The target is UPF0179 protein DRN89_00065, from Archaea.

Target sequence: MSEKKITTFVGEAQAIEGLTFVFVGKTTECDECKLKPVCIDNLEKGRVYRVVSVKDKVHSCPIHKDHVRLVEVEIAPIDVLIDPNLAYEGAIITFTPLLCHEERCKYYRYCHPPGLNPGEKCRIIKVKKKVQCPIDGVLMKATVIPQL

Starting nanobody, numbered sequentially along the chain: QVQLQESGGGLVQAGGSLRLSCAASGSIYNIKAMGWYRQAPGKEREFVAGITNIRSTKYADSVKGRFTISRDNAKNTVYLQMNSLKPEDTAVYYCAVAEGYPGDDFDFDLDDMDYWGQGTQVTVSS

Predicted complex (target, then binder):
Amino acid sequence: MSEKKITTFVGEAQAIEGLTFVFVGKTTECDECKLKPVCIDNLEKGRVYRVVSVKDKVHSCPIHKDHVRLVEVEIAPIDVLIDPNLAYEGAIITFTPLLCHEERCKYYRYCHPPGLNPGEKCRIIKVKKKVQCPIDGVLMKATVIPQL
Amino acid sequence: QVQLQESGGGLVQAGGSLRLSCAASGSIYNIKAMGWYRQAPGKEREFVAGITNIRSTKYADSVKGRFTISRDNAKNTVYLQMNSLKPEDTAVYYCAVAEGYPGDDFDFDLDDMDYWGQGTQVTVSS
């Protein structure tokens, strides 16, 4: 439901409630920036975050051509395909997708989601619907939150 | 659980305008996208217009320039302004919501919409 809120700075284009982004890490310009503890060091590279509130405070940033804006974010829930036998809301499971190579599959991103690696634990927050995988049979579309 | 309530349909003469609205309520953790679809008698349901949580919009070719989609994130409400209506626009219009967190693109495929409204009739007389 509600997750730990993290205060950070994002570019103005990302300062929209509900927007999700993958945190890709820092550039070398960030190493000497006074905002680094709040902008970079508080986020985990490769995770998906969701903007939950946008604040009035702004600062100049050499990376973003406009400026950065203070926001609150949470680790974003992620849509995945899981074993239907494990698909119970509230359950904590280990993410173990079939790692197939078919990039043209409409479900490719549900087996290779941003922000969640195979072998990581996650909590199921929503069970959606069954889908038919031509390789792995019936799978369940679900929404999960990484348990870090 | 999740309810979508459409309003604003009705009877209008060709060349006229209508504004549809759809409010989403219930247990929704994140609205990734909201869209409008329509189904005329004897035809398959088709995409009309959609808008994402970052306000990126998409329109069917048949409505571009005449229809405008917008959303109010605070109210979880989507609007469809329909101008220059034609008899070919006559259909039941359905609101739909996709819940979740994206990949880069959202193409408004019918199978990717999670919740559907009951529909509202739009009739355009010649």

Every structure and binding outcome here is computed rather than measured.

## Step 1: G100R

Could G100R boost the binder's predicted affinity for the target? No, it is predicted to reduce binding. G100, in the binder's CDR3 loop, only grazes target D79. Arginine might seem a natural partner for that acid, but no reliable pose emerges, perhaps because the long side chain fits poorly. The starting design remains the template, the best design so far.

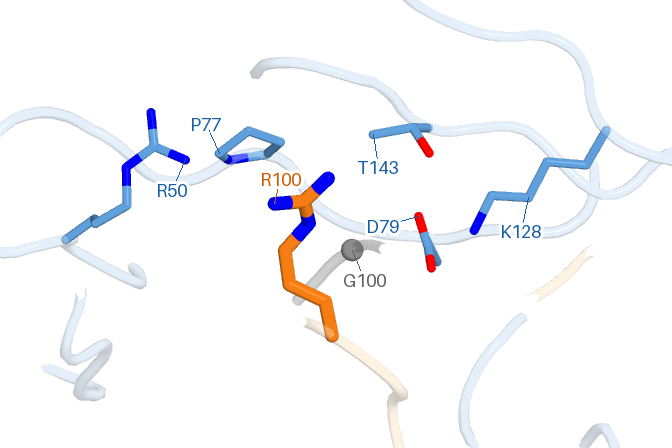
G100R near target P77, D79 and K128, with the old side chain gray, the new one orange and target residues blue. Dashes in these pictures mark polar contacts in a single prediction; the text counts only contacts that most of the models share.

## Step 2: E99Y/P102W

How does E99Y/P102W alter the way the binder recognises the target? Predicted recognition worsens. In CDR3, E99 forms a salt bridge with target K126 and a backbone hydrogen bond to K128, while P102 brushes target T20. The variant cannot be placed with confidence. Lost charge or added bulk could be responsible.

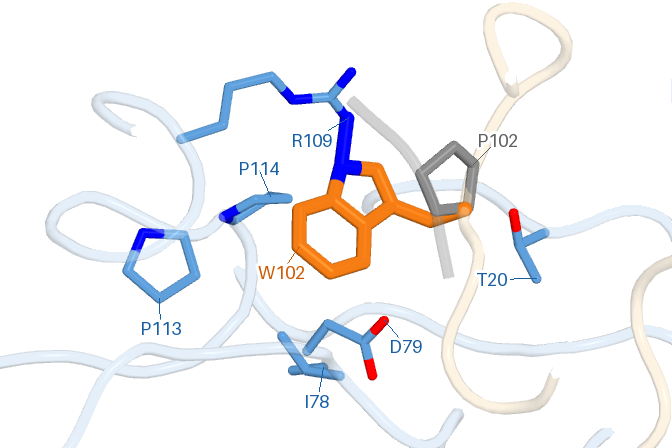
P102W beside target T20, R109 and P114.

## Step 3: G100N/F108Y

Does modelled binding get worse or better with G100N/F108Y? It is predicted to get better. Where glycine offered almost nothing, N100 rests against target P77, I78 and D79 and hydrogen-bonds to D79. Binder position 108, also in CDR3, makes no lasting contact before or after. That suggests the small, polar asparagine matters more, though neither change is tested alone.

The pose also shifts. Binder S27 gains a backbone hydrogen bond to target K126, E99 a salt bridge to target K128, and P102 contact with target R109. Binder Y29 loses its hydrogen bond to target T143, Y101 leaves target T20, and D112 parts from target K141. This variant becomes the template.

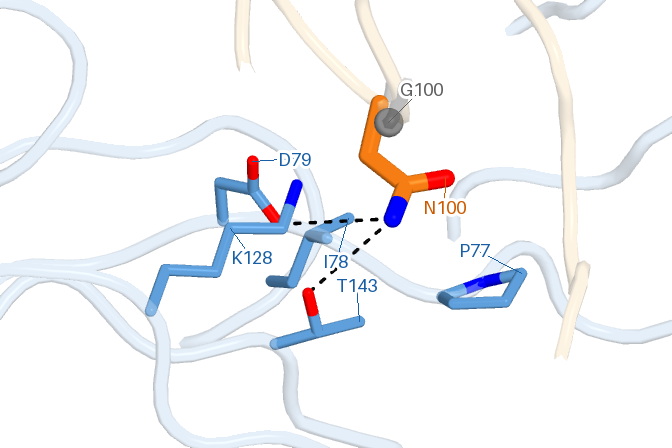
G100N beside target P77, I78 and D79.

## Step 4: E99Y

Could E99Y alone strengthen predicted binding? No, it is expected to reduce binding sharply. The template's E99 pairs with target K126 and K128, and with tyrosine there is no dependable pose. A neutral ring presumably cannot replace a negative charge beside these lysines.

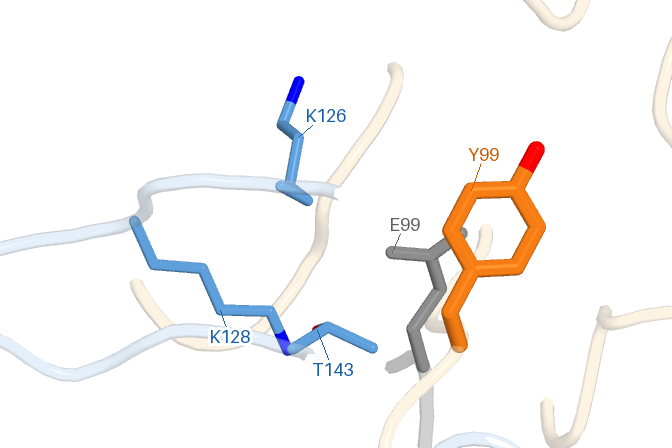
E99Y near target K126, K128 and T143.

## Step 5: K32Y/N100P

How does K32Y/N100P alter recognition? It is predicted to worsen. K32, in the binder's CDR1, hydrogen-bonds to target T20, and N100 to target D79. Proline cannot donate a hydrogen bond, and tyrosine has a different shape and charge from lysine. With no convincing pose for the variant, either change could be at fault.

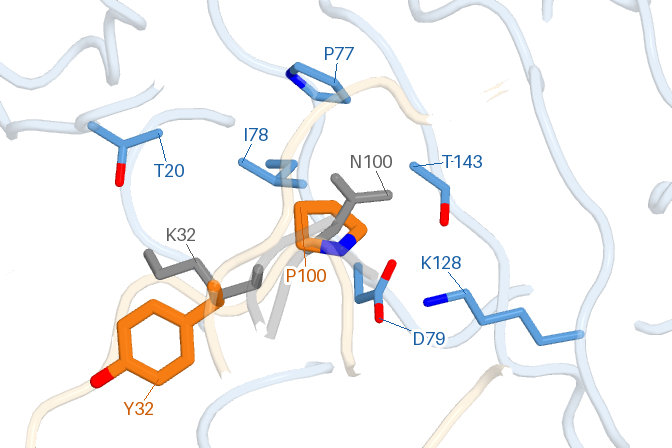
K32Y and N100P with target T20, P77 and D79.

## Step 6: P102V/D112L

Can you tell whether computed binding gets worse or better with P102V/D112L? It is predicted to get much better. In CDR3, P102 lay against target R109 and Y110, whereas V102 meets target V48 and P114. D112 had a salt bridge to target R109 and a hydrogen bond to Y110, whereas L112 leans on target K106 and Y107. Binder D109 also gains a salt bridge to target K106, and M113 a backbone hydrogen bond to target K129.

Both new side chains find nonpolar surface, which plausibly outweighs the lost polar contacts. Their separate contributions are unknown, and both enter the template.

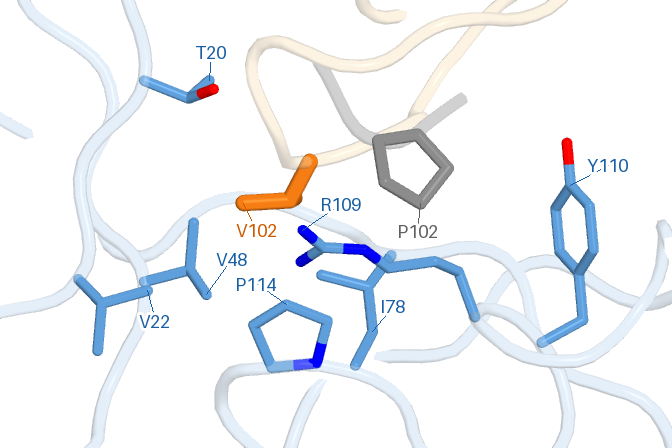
P102V among target V48, R109, Y110 and P114.

## Step 7: Y29F

Could Y29F boost modelled affinity? No, predicted binding stays about level. In CDR1, Y29 lies against target P77, I125 and K126. Phenylalanine keeps those contacts and adds target T143, while binder N100 loses touch with target P77. The hydroxyl appears dispensable, and the template keeps Y29.

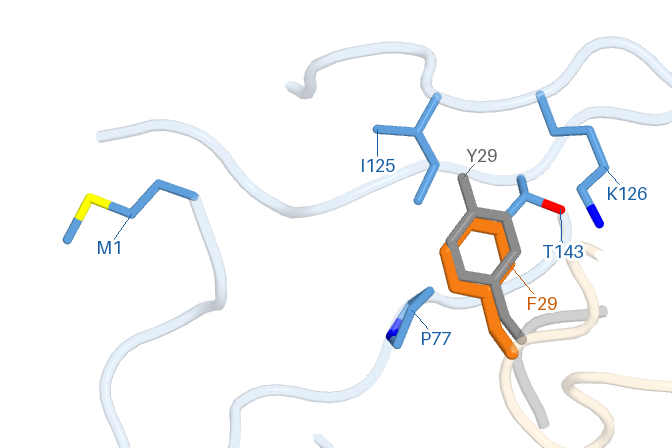
Y29F beside target P77, I125, K126 and T143.

## Step 8: A98L/N100P

What does A98L/N100P do to recognition? Modelled recognition worsens. The template's N100 sits along target P77, I78 and D79, hydrogen-bonds to D79 and T143, and pairs backbone to backbone with D79. Proline retains only packing against D79. At the base of CDR3, L98 skims target Y110 and K141, where alanine had no stable contact. The lost hydrogen bonds seem the likelier cause.

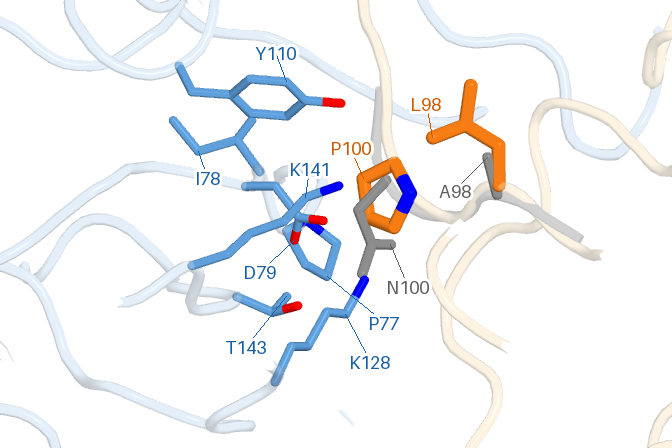
A98L and N100P with target D79, Y110, K141 and T143.

## Step 9: Y29P/D114P

Is predicted binding worse or better with Y29P/D114P? It is computed to be far worse. Binder Y29 covers target P77, I125 and K126, and D114 in CDR3 forms salt bridges with target K128 and K141. The variant has no trustworthy pose. The prolines remove a ring and a charge while constraining both loops, and any of these effects could contribute.

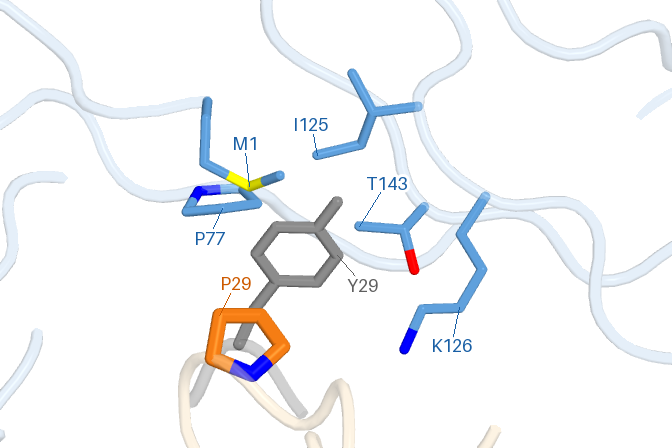
Y29P laid onto the template's pose, near target P77, I125 and K126.

## Step 10: D114Y

Could D114Y tighten the binder's modelled hold? No, it is predicted to weaken binding greatly. Binder D114 lies near target D79, so a neutral residue might relieve repulsion. Yet tyrosine also gives up the salt bridges to target K128 and K141, and the complex becomes uncertain. Attraction to the lysines seems to outweigh the nearby like charge, though the ring's bulk may also hurt.

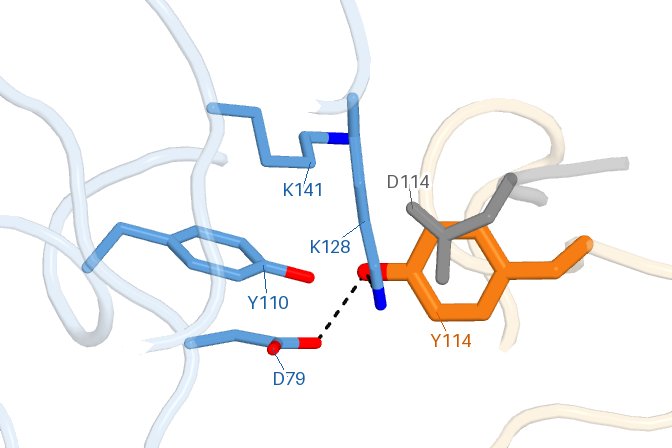
D114Y among target D79, K128 and K141.

## Step 11: N100M/V102Q

How does N100M/V102Q affect recognition? It is expected to worsen. M100 still touches target P77 and D79 but lacks asparagine's hydrogen bonds and its contact with I78. Q102 keeps target P114 and gains a backbone hydrogen bond to R109, but loses V48. Each change arguably mismatches its site: a greasy side chain among polar partners, and a polar one on a greasy patch.

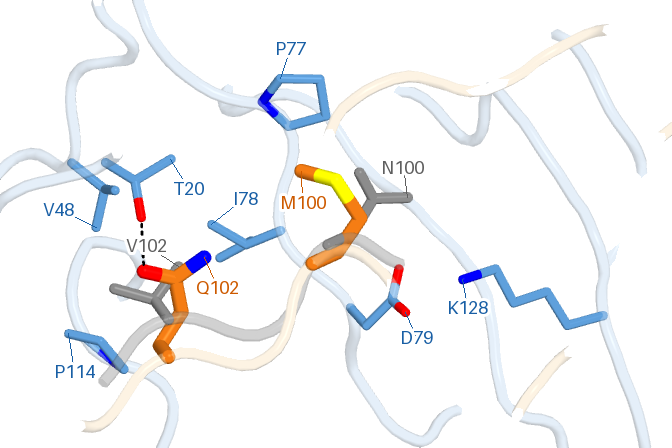
N100M and V102Q with target V48, P77, D79 and P114.

## Step 12: S27N/I54V

Does S27N/I54V make modelled binding worse or better? The prediction is worse. In CDR1, N27 loses the backbone hydrogen bond that serine made to target K126, and nearby Y29 comes away from target P77, I125 and K126. In CDR2, V54 touches target L19 as isoleucine did. Binder L112 picks up target Y110, but the disturbance in CDR1 may cost more.

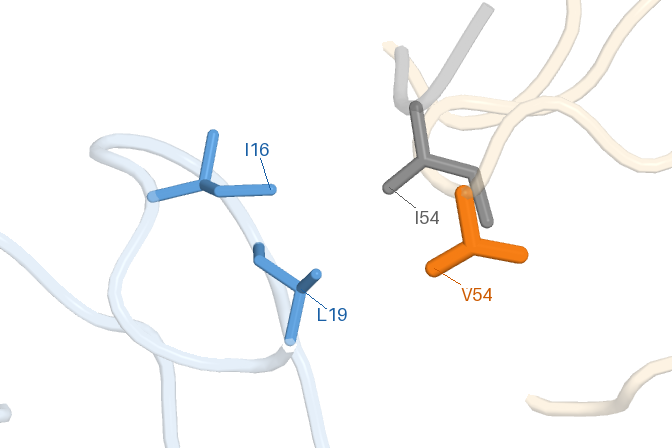
I54V beside target I16 and L19.

## Step 13: E99L

Could E99L raise computed affinity? No, predicted binding falls severely. Binder E99 sits near the like charge of target D79, but it bridges to K126 and K128. Leucine yields no credible pose. Since both an aromatic and an aliphatic replacement fare badly, the negative charge is probably what this position needs.

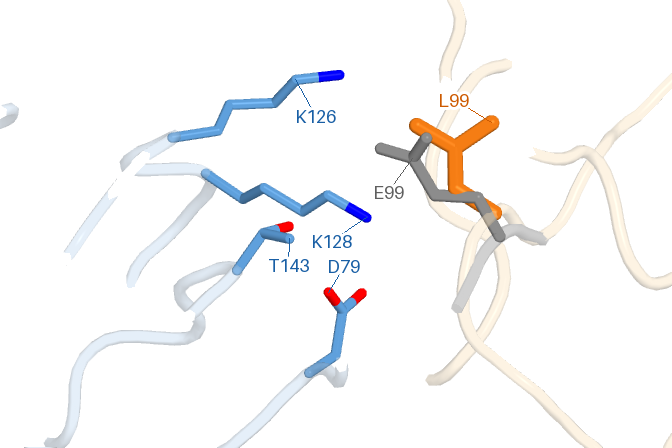
E99L laid onto the template's pose, near target D79, K126 and K128.

## Step 14: Y29S

How does Y29S alter recognition? Predicted recognition is essentially unchanged. Serine gives up the ring's packing against target P77, I125 and K126, and only grazes R50, P77 and K126. Meanwhile binder V102 gains target I78, and L112 gains target Y110. Those gains may compensate, or the ring may simply contribute little. The template stays as it is.

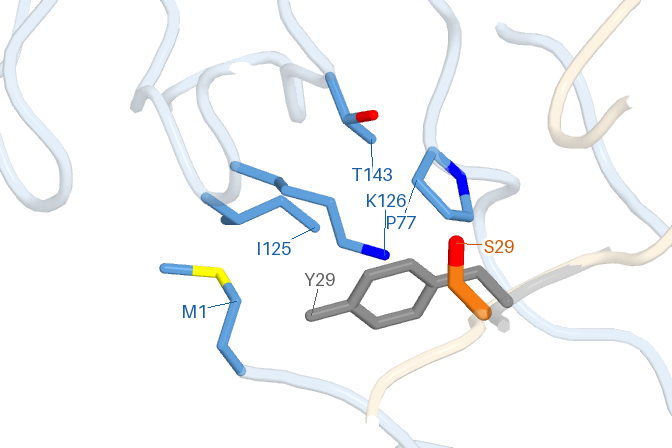
Y29S near target P77, I125 and K126.

## Step 15: Y115I

Is binding expected to be worse or better with Y115I? It is predicted to be worse. Y115, at the end of CDR3, hydrogen-bonds to target K126, while isoleucine has no hydroxyl and finds no lasting partner. Binder S27 also loses its bond to K126, and Y29 leaves target P77 and I125. New packing of binder D109 against target K106, and L112 against target Y110, apparently cannot make up the difference.

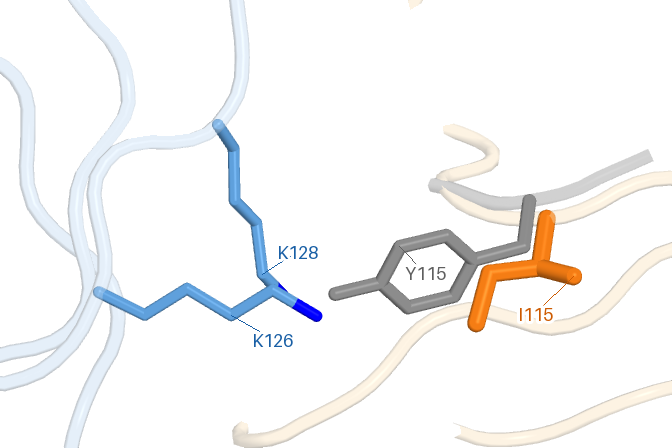
Y115I beside target K126 and K128.

## Step 16: A98L

Could A98L alone boost modelled affinity? Yes, it is predicted to boost binding. Alanine makes no consistent contact and leucine only brushes target Y110, so direct contact explains little. The benefit may be indirect: binder N30 now meets target T20 and V102 meets target I78, although E99 loses its packing against target K128. A98L joins the template, and its result points to N100P as the liability in step 8.

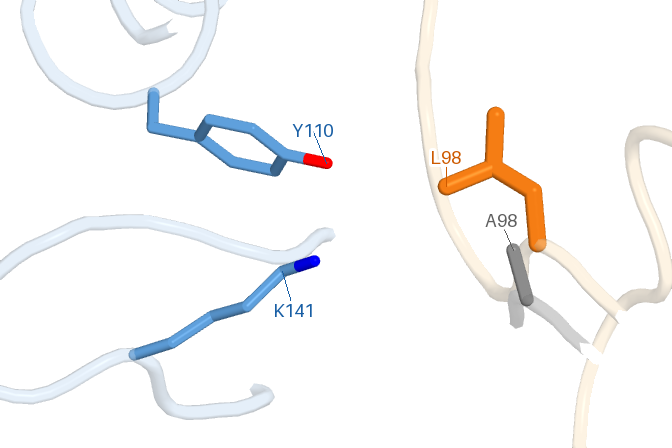
A98L near target Y110 and K141.

## Step 17: N100P/D105N

How does recognition respond to N100P/D105N? It is predicted to worsen greatly. Proline again forfeits the hydrogen bonds to target D79 and T143. In CDR3, D105 lies against target R109 in a salt bridge, whereas neutral N105 holds no stable contact. Binder N30 also loses target T20 and its hydrogen bond to R50. New CDR2 contacts with target G18 and I16 seem too little to offset these losses.

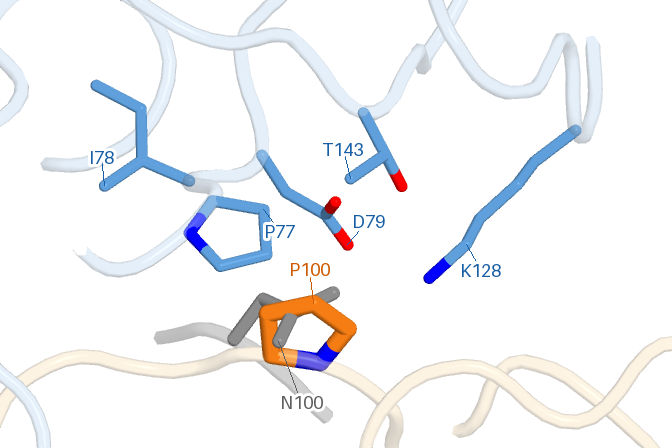
N100P beside target I78, D79 and T143.

## Step 18: V102L/D114Y

Does predicted binding get worse or better with V102L/D114Y? It is expected to get far worse. V102 nestles among target V48, I78 and P114, and D114 pairs with target K128 and K141. The variant cannot be positioned reliably. D114Y was damaging alone and may account for this, so the effect of leucine at 102 remains unknown.

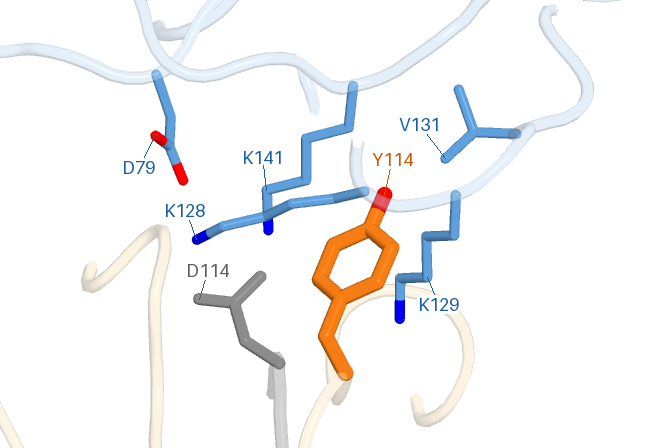
D114Y laid onto the template's pose, near target D79, K128 and K141.

## What does this target want?

The best design carries A98L/G100N/P102V/F108Y/D112L. It has a confidently modelled interface and is predicted to bind far better than the start.

Final sequence: QVQLQESGGGLVQAGGSLRLSCAASGSIYNIKAMGWYRQAPGKEREFVAGITNIRSTKYADSVKGRFTISRDNAKNTVYLQMNSLKPEDTAVYYCAVLENYVGDDFDYDLDLMDYWGQGTQVTVSS

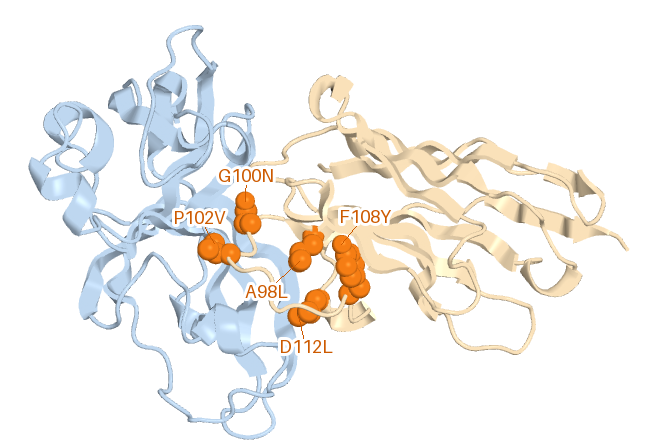
The whole final complex, with the target pale blue, the binder pale orange and side chains that differ from the start as orange spheres.

The predictions favor an acidic CDR3 facing the target's basic residues. Binder E99 pairs with target K126 and K128, and D114 with target K128 and K141; single changes support both most clearly. Binder D105 meets target R109, while D109 and D111 meet target K106.

Around those charges, they favor asparagine at binder position 100, hydrogen-bonding to target D79 and T143, and tyrosine at 115, reaching target K126. They also favor nonpolar side chains: leucine at 98 and, as a pair, valine at 102 against target V48, I78 and P114 with leucine at 112 against target K106 and Y107. In CDR1, S27 and N30 add polar contacts, while position 29 accepts tyrosine, phenylalanine or serine.

The predictions argue against replacing binder E99 or D114 with bulky neutral residues, even though target D79 is close, and against isoleucine at 115. Arginine and proline at 100 are also best avoided.